The target was HapK, a REDY-like protein from Pseudomonadota, and the binder was an antibody Fv.

Target sequence: MSAKTIIVFFNLKSTTDESQYLQWAKESDLPTVNTLSSVSSFEVFKGISIFGQDKPSPWDYFEVIHIDSADAFLNDIQTDEMQKIVEQFQSFAEDAHFIVTENILTA

Starting Fv: VH: EVQLVESGGGLVQPKGSLKLSCAASGFTMDFVAMNWVRQAPGKGLEWVARIILGLEGIVTYYADSVKDRFTISRDDSQSMLYLQMNNLKTEDTAMYYCVRGLFGYWGQGTSVTVSS VL: DIQMTQSPASLSASVGETVTITCRASGNVKNKLAWFQQKQGKSPQLLVYNANKLADGVPSRFSGSGSGTQYSLKINSLQPEDFGSYYCQHHLKVPFTFGGGTKLEIK

The site lay mainly along target residues A70 to Q83, two helical stretches joined by a short loop at Q78 and T79, with T35 to S37 and the strand residue V100 nearby. Numbering runs sequentially along each chain and follows no antibody scheme. Binder residues are marked heavy or light, and all others belong to the target. The structures and binding outcomes described here were all computed, and none was measured. Each variant was built on and compared with the working design, the best found up to that point.

Heavy L102E + heavy Y105V + light L92V was predicted to be deleterious. Heavy L102 had packed against Q78 and shared a backbone hydrogen bond with it, heavy Y105 had rested on D80, and light L92 had only grazed N75. The variant could not be placed reliably, but adding an acid near D80 while removing a ring from it may have been unfavorable.

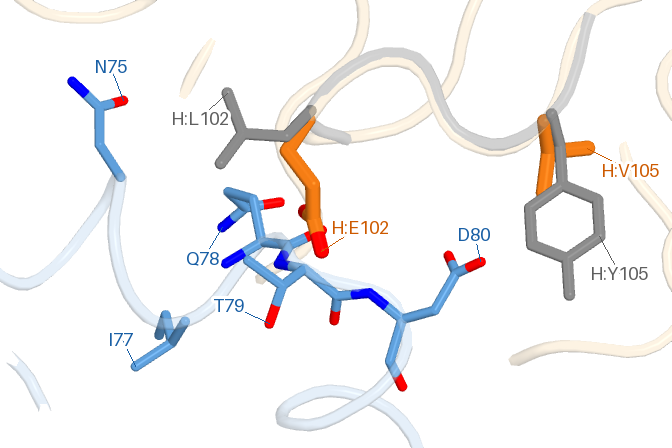
Heavy L102E + heavy Y105V overlaid on the earlier pose near Q78, T79 and D80, with old side chains gray, new ones orange and target residues blue. In every panel, a dashed line is a polar contact in that particular model; the description keeps to bonds found in a majority of the models.

With heavy L55A + light F96I, computed binding went down. Heavy L55 had covered a hydrophobic patch formed by A70, L74 and V100, whereas light F96 had scarcely reached N75. The new pose was uncertain, though alanine was plausibly too small to cover that patch.

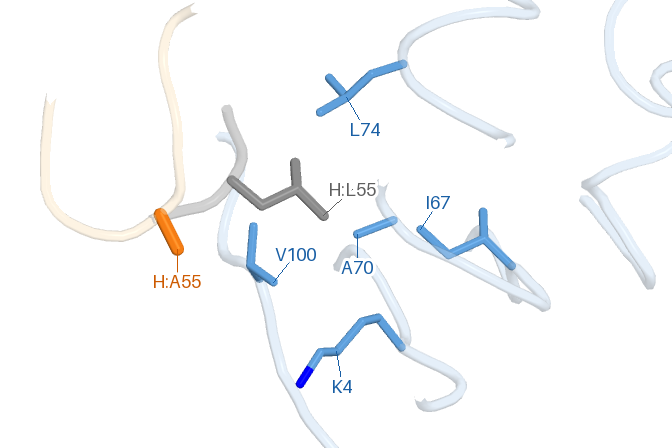
Heavy L55A overlaid on the earlier pose beside A70, L74 and V100.

Heavy D30N + heavy V32I gave weaker predicted binding. Both original residues had made only marginal contact, heavy D30 with Q90 and heavy V32 with Q78 and Q83. No dependable pose emerged, and these contacts did not explain the loss.

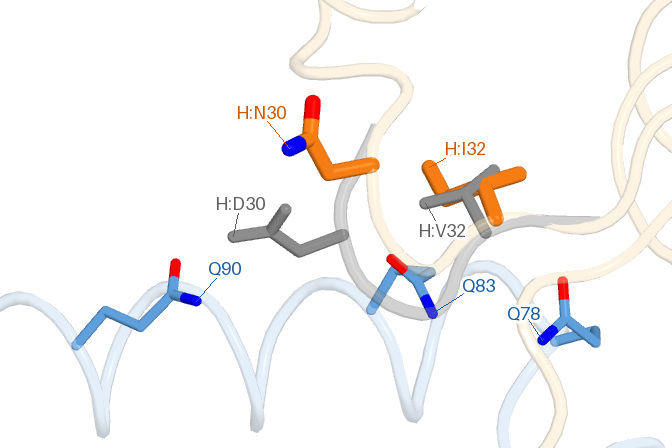
Heavy D30N + heavy V32I with Q78, Q83 and Q90.

The predicted effect of heavy G54R + light N50S was negative. Heavy G54 had brushed L74, and light N50 had brushed T79. Replacing glycine with arginine adds bulk and restricts the backbone, which might have disturbed CDR-H2, but the variant's position was too uncertain to tell.

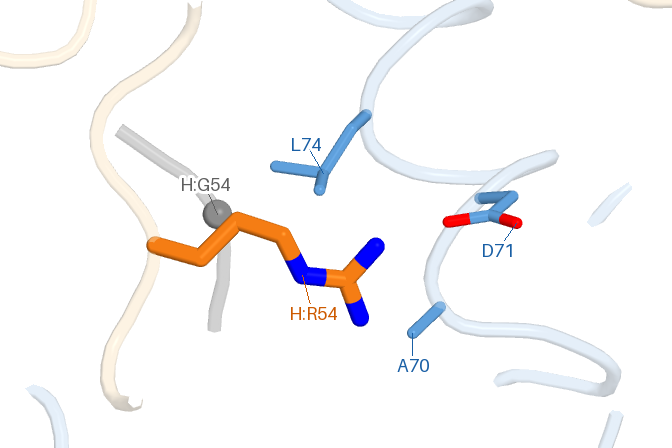
Heavy G54R overlaid on the earlier pose near A70, D71 and L74.

Heavy A33P + heavy L53Q + heavy L55W was predicted to diminish binding sharply. Heavy A33 had packed on Q78 and hydrogen-bonded to it through its backbone, heavy L53 had skimmed L74, and heavy L55 had occupied the hydrophobic patch. Proline lacks a backbone NH and tryptophan may have been too bulky, although the unresolved pose left both explanations untested.

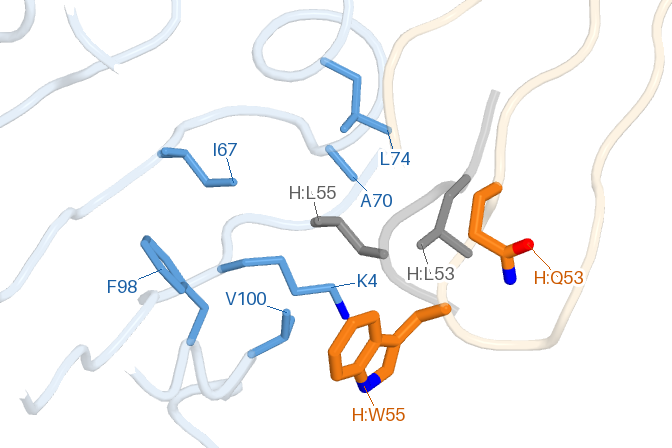
Heavy L53Q + heavy L55W overlaid on the earlier pose near A70, L74, F98 and V100.

Heavy L53N + heavy L55F was predicted to be beneficial and became the working design. Heavy F55 kept the leucine's contacts with A70, L74 and V100 and extended to K4, I6, I67 and F73, suggesting that a flat aromatic ring covered this largely nonpolar surface better. Heavy N53 made no consistent contact. Light D56 also no longer sat close to the like-charged D80, so the ring may not have been the only source of the gain.

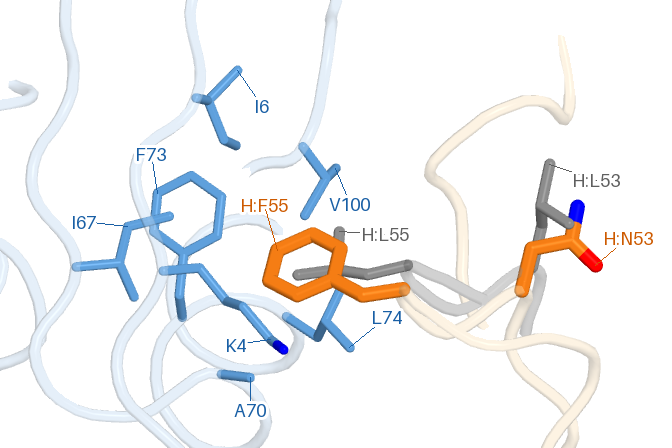
Heavy L53N + heavy L55F with I6, I67, A70, F73, L74 and V100.

With heavy F31K + heavy V32M, computed binding went up substantially, and both swaps were carried forward. Where the short valine had hardly reached the target, heavy M32 packed along Q78, T79, D80 and Q83, a fit probably helped by its long, flexible side chain. Heavy K31 gave up the phenylalanine's packing on F98 and its backbone hydrogen bond to Q78.

The pose also shifted. Heavy A33 now bonded to Q78 backbone to backbone, heavy R50 added a hydrogen bond to the backbone of N75, and heavy I52 packed on N75, while heavy F55 left I6 and F73. The gain may therefore have reflected a reseating of the whole interface.

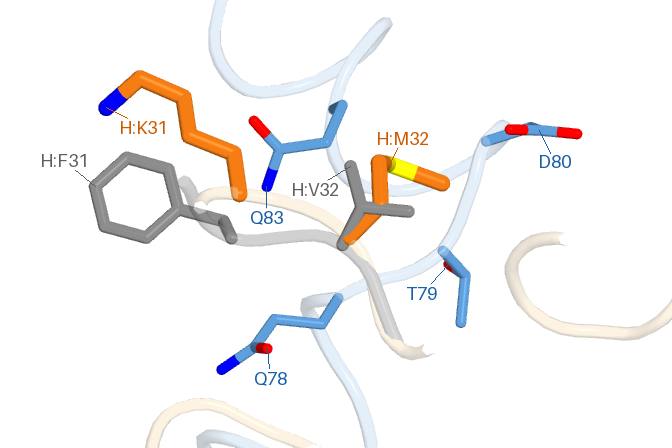
Heavy F31K + heavy V32M with Q78, T79, D80 and Q83, the old binder overlaid on the new pose.

Predicted binding was much weaker for heavy R50I + light L92F. Heavy R50 had hydrogen-bonded to both the side chain and the backbone of N75, while light L92 had merely grazed S37. The variant found no settled position, but an isoleucine side chain could have supplied neither bond.

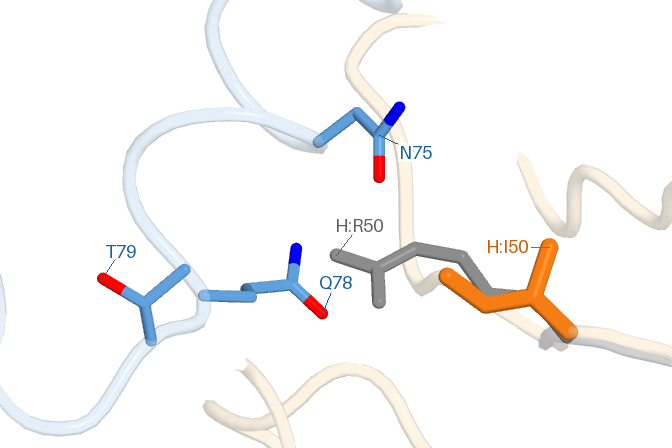
Heavy R50I overlaid on the earlier pose near N75, Q78 and T79.

Heavy A33E + heavy I58D + heavy G104K had a strongly negative predicted effect. Heavy A33 had fitted closely against Q78, heavy G104 had lain at the edge of D80, and heavy I58 had made no regular contact. The new arrangement was unreliable. Large charged side chains may have crowded the places where alanine and glycine had allowed a close approach.

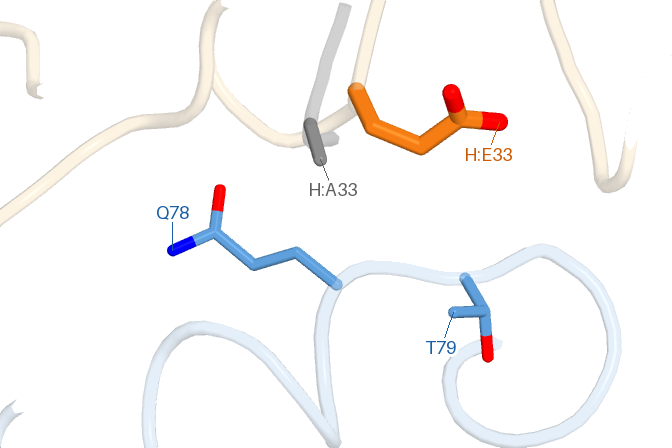
Heavy A33E with Q78 and T79.

Heavy F55S + heavy Y105F + light Y49S was predicted to diminish binding. Heavy S55 kept a backbone hydrogen bond to D71 and added one from its hydroxyl, but lost the packing on A70, L74 and V100. Light S49 likewise lost the tyrosine's packing on E81, whereas heavy F105 still rested on D80. One extra polar bond apparently could not replace two aromatic contact surfaces.

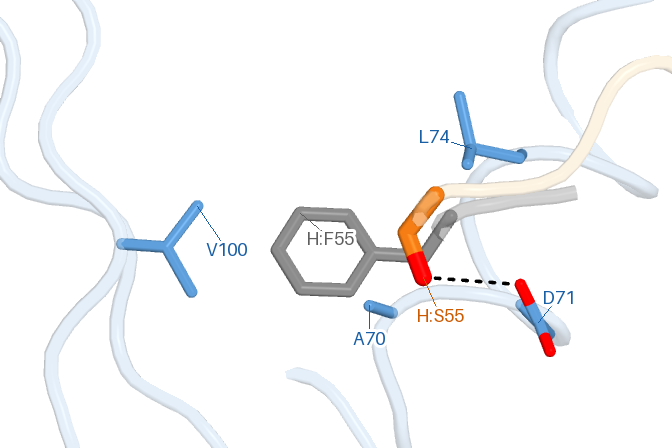
Heavy F55S with A70, D71, L74 and V100.

Computed binding went down steeply with heavy D30N + heavy M32I. Heavy residue 30 stayed in faint contact with Q78, but heavy I32 kept only T79 and Q83 of the methionine's partners, losing Q78 and D80. Isoleucine is similarly hydrophobic but shorter and branched near the backbone, which suggested that reach and shape mattered here.

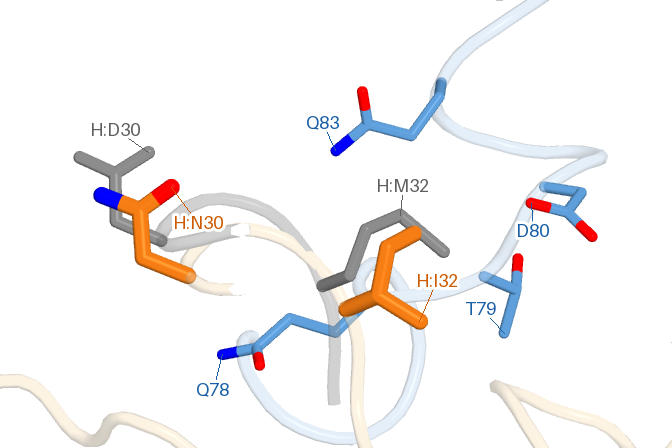
Heavy D30N + heavy M32I with Q78, T79, D80 and Q83.

Heavy N53T + heavy G54Y + heavy Y105N was predicted to be highly deleterious. In the working design, heavy N53 had formed a backbone hydrogen bond to Q78, heavy G54 had lain just beside D71 and L74, and heavy Y105 had packed on D80. With no trustworthy pose, crowding at heavy 54 and loss of the ring at heavy 105 remained only possible causes.

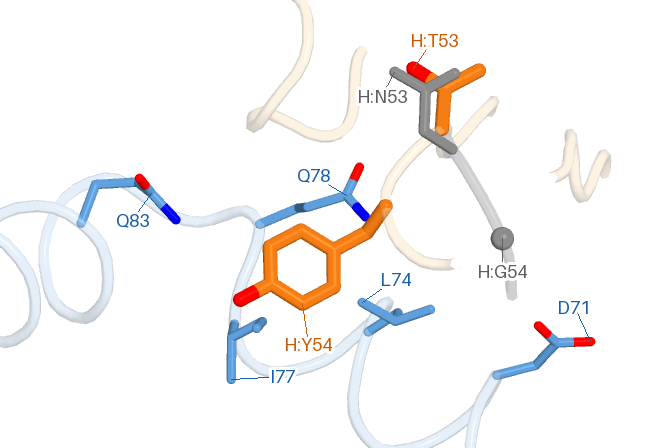
Heavy N53T + heavy G54Y overlaid on the earlier pose near D71, L74 and Q78.

Heavy M32I + heavy F55L gave far weaker predicted binding. Heavy I32 again lost Q78 and D80. Heavy L55 retained A70 and the backbone bond to D71 but no longer reached L74 or V100. Packing thus shrank in two places, and a second large loss involving heavy M32I strengthened the case for methionine.

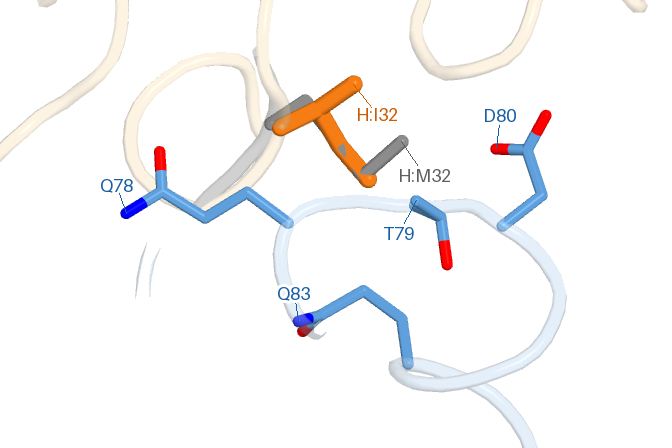
Heavy M32I with Q78, T79, D80 and Q83.

For heavy R50N + light K32S, the predicted effect was markedly negative. Heavy N50 still hydrogen-bonded to the side chain of N75 but not to its backbone, and light S32 bonded to S37 instead of the backbone of T35. The pose moved, bringing heavy K31 onto Q83, heavy Y61 onto D71 and light F96 onto N75. However, heavy M32 left Q83, heavy A33 stopped packing on Q78, and heavy F55 lost its bond to D71. The long basic side chains may have held the Fv in a way that short polar ones could not.

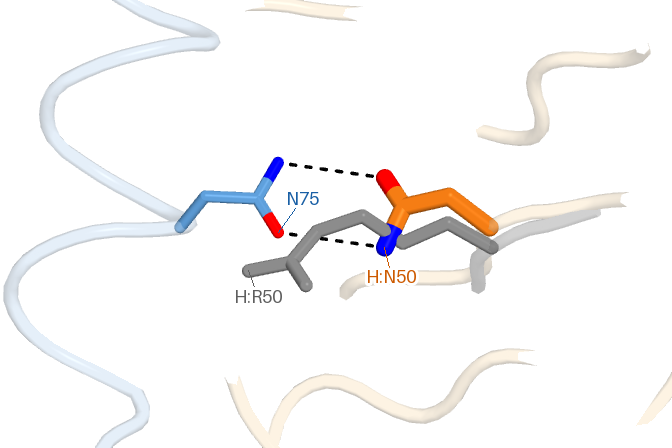
Heavy R50N with N75, the old binder overlaid on the new pose.

Heavy F55S + light K53T lowered computed binding. The serine again exchanged hydrophobic packing for an added hydrogen bond to D71, and light T53 lost the lysine's faint contact with E81. The repeated result pointed to the missing ring, although removing a positive charge near E81 could also have contributed.

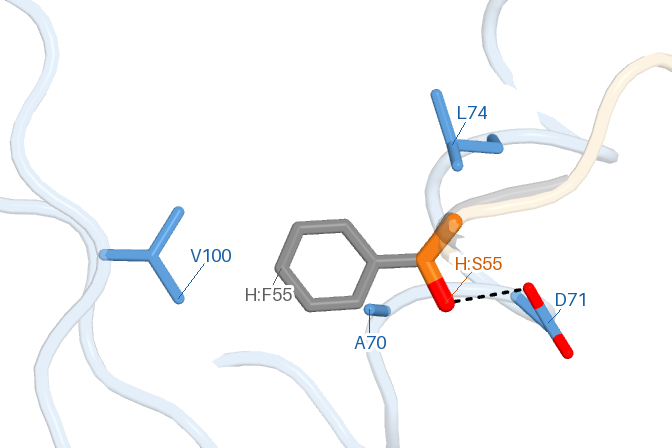
Heavy F55S beside A70, D71, L74 and V100.

Heavy D30R + heavy L102Y + heavy G104S was predicted to boost binding and was adopted as the working design. Heavy Y102 preserved the leucine's packing on T79 and added a hydrogen bond to D76, while heavy S104 turned a marginal contact with D80 into a hydrogen bond. Both hydroxyls suited these acidic partners. Heavy R30 only skirted Q78, as the aspartate had, though its charge may have complemented the acidic site. Elsewhere, heavy K31 packed on Q83, heavy Y61 bonded to N75 and light K32 packed on S37. The individual contributions could not be separated.

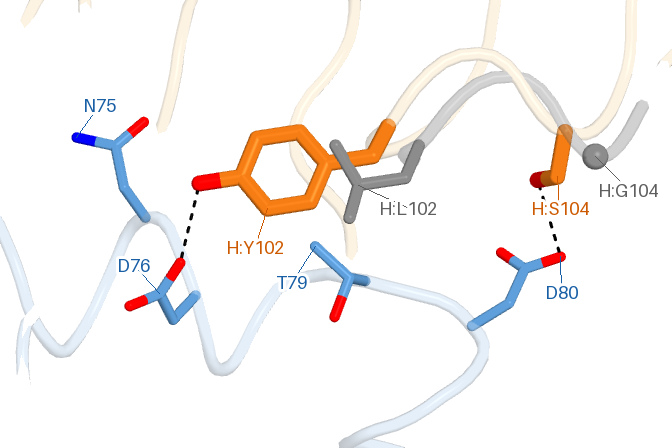
Heavy L102Y + heavy G104S with N75, D76, T79 and D80.

Predicted binding was considerably weaker with heavy I52V + light L92V. Heavy V52, one carbon smaller, kept L74 but lost N75, and light residue 92 still only brushed S37. Heavy F55 lost its backbone bond to D71 but gained packing on L74, and heavy Y102 gained a bond to the backbone of N75. A looser fit at N75 was a plausible cause, but these mixed changes did not fully explain so large a drop.

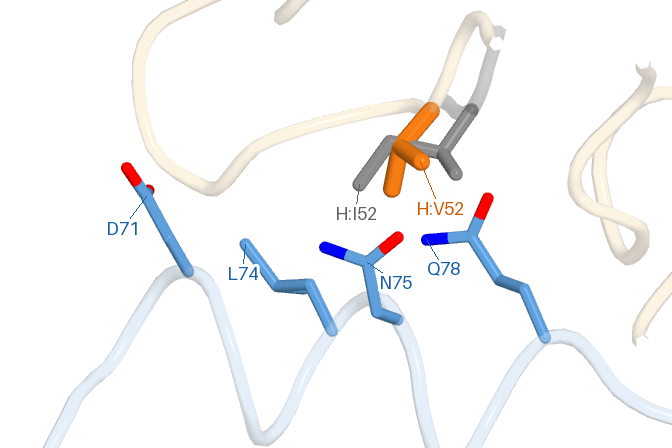
Heavy I52V with D71, L74, N75 and Q78.

The best design overall carried heavy D30R + F31K + V32M + L53N + L55F + L102Y + G104S with the light chain unchanged. Its interface was modelled with confidence, and its predicted binding was much stronger than that of the starting Fv.

Final Fv: VH: EVQLVESGGGLVQPKGSLKLSCAASGFTMRKMAMNWVRQAPGKGLEWVARIINGFEGIVTYYADSVKDRFTISRDDSQSMLYLQMNNLKTEDTAMYYCVRGYFSYWGQGTSVTVSS VL: DIQMTQSPASLSASVGETVTITCRASGNVKNKLAWFQQKQGKSPQLLVYNANKLADGVPSRFSGSGSGTQYSLKINSLQPEDFGSYYCQHHLKVPFTFGGGTKLEIK

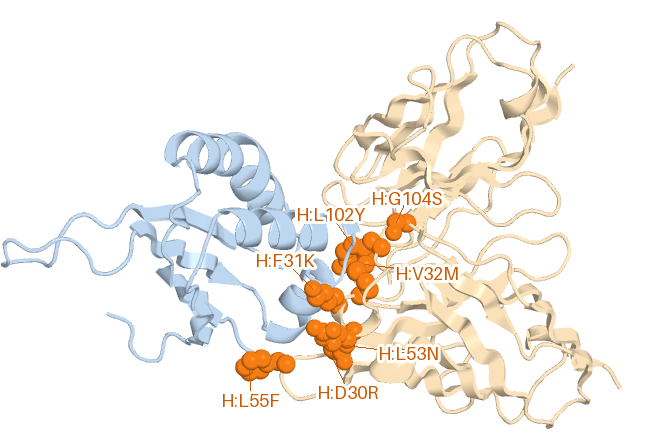
The final complex, with the target pale blue, the binder pale orange and side chains that differ from the start shown as orange spheres.

The predictions favored a binder that combined close packing with hydrogen bonds along target residues L74 to D80. They favored a long, unbranched methionine at heavy 32 across Q78 to Q83, a phenylalanine at heavy 55 over A70 and V100, and an isoleucine at heavy 52 against L74 and N75. Heavy R50 and heavy Y61 supplied hydrogen bonds to N75, while the backbones of heavy A33 and heavy N53 held Q78. The acidic residues were best met by donors and positive charge, with heavy Y102 at D76, and heavy R100 and heavy S104 at D80 alongside the ring of heavy Y105. Light K32 and light N50 secured the edges at T35 and E81.

The predictions disfavored variants that shortened heavy M32, R50, I52 or F55, replaced heavy A33 with proline or glutamate, or put a large residue at heavy G54. Because every swap was tested alongside others, these preferences remained inferences, firmest where a pattern recurred, as at heavy 32, 50 and 55.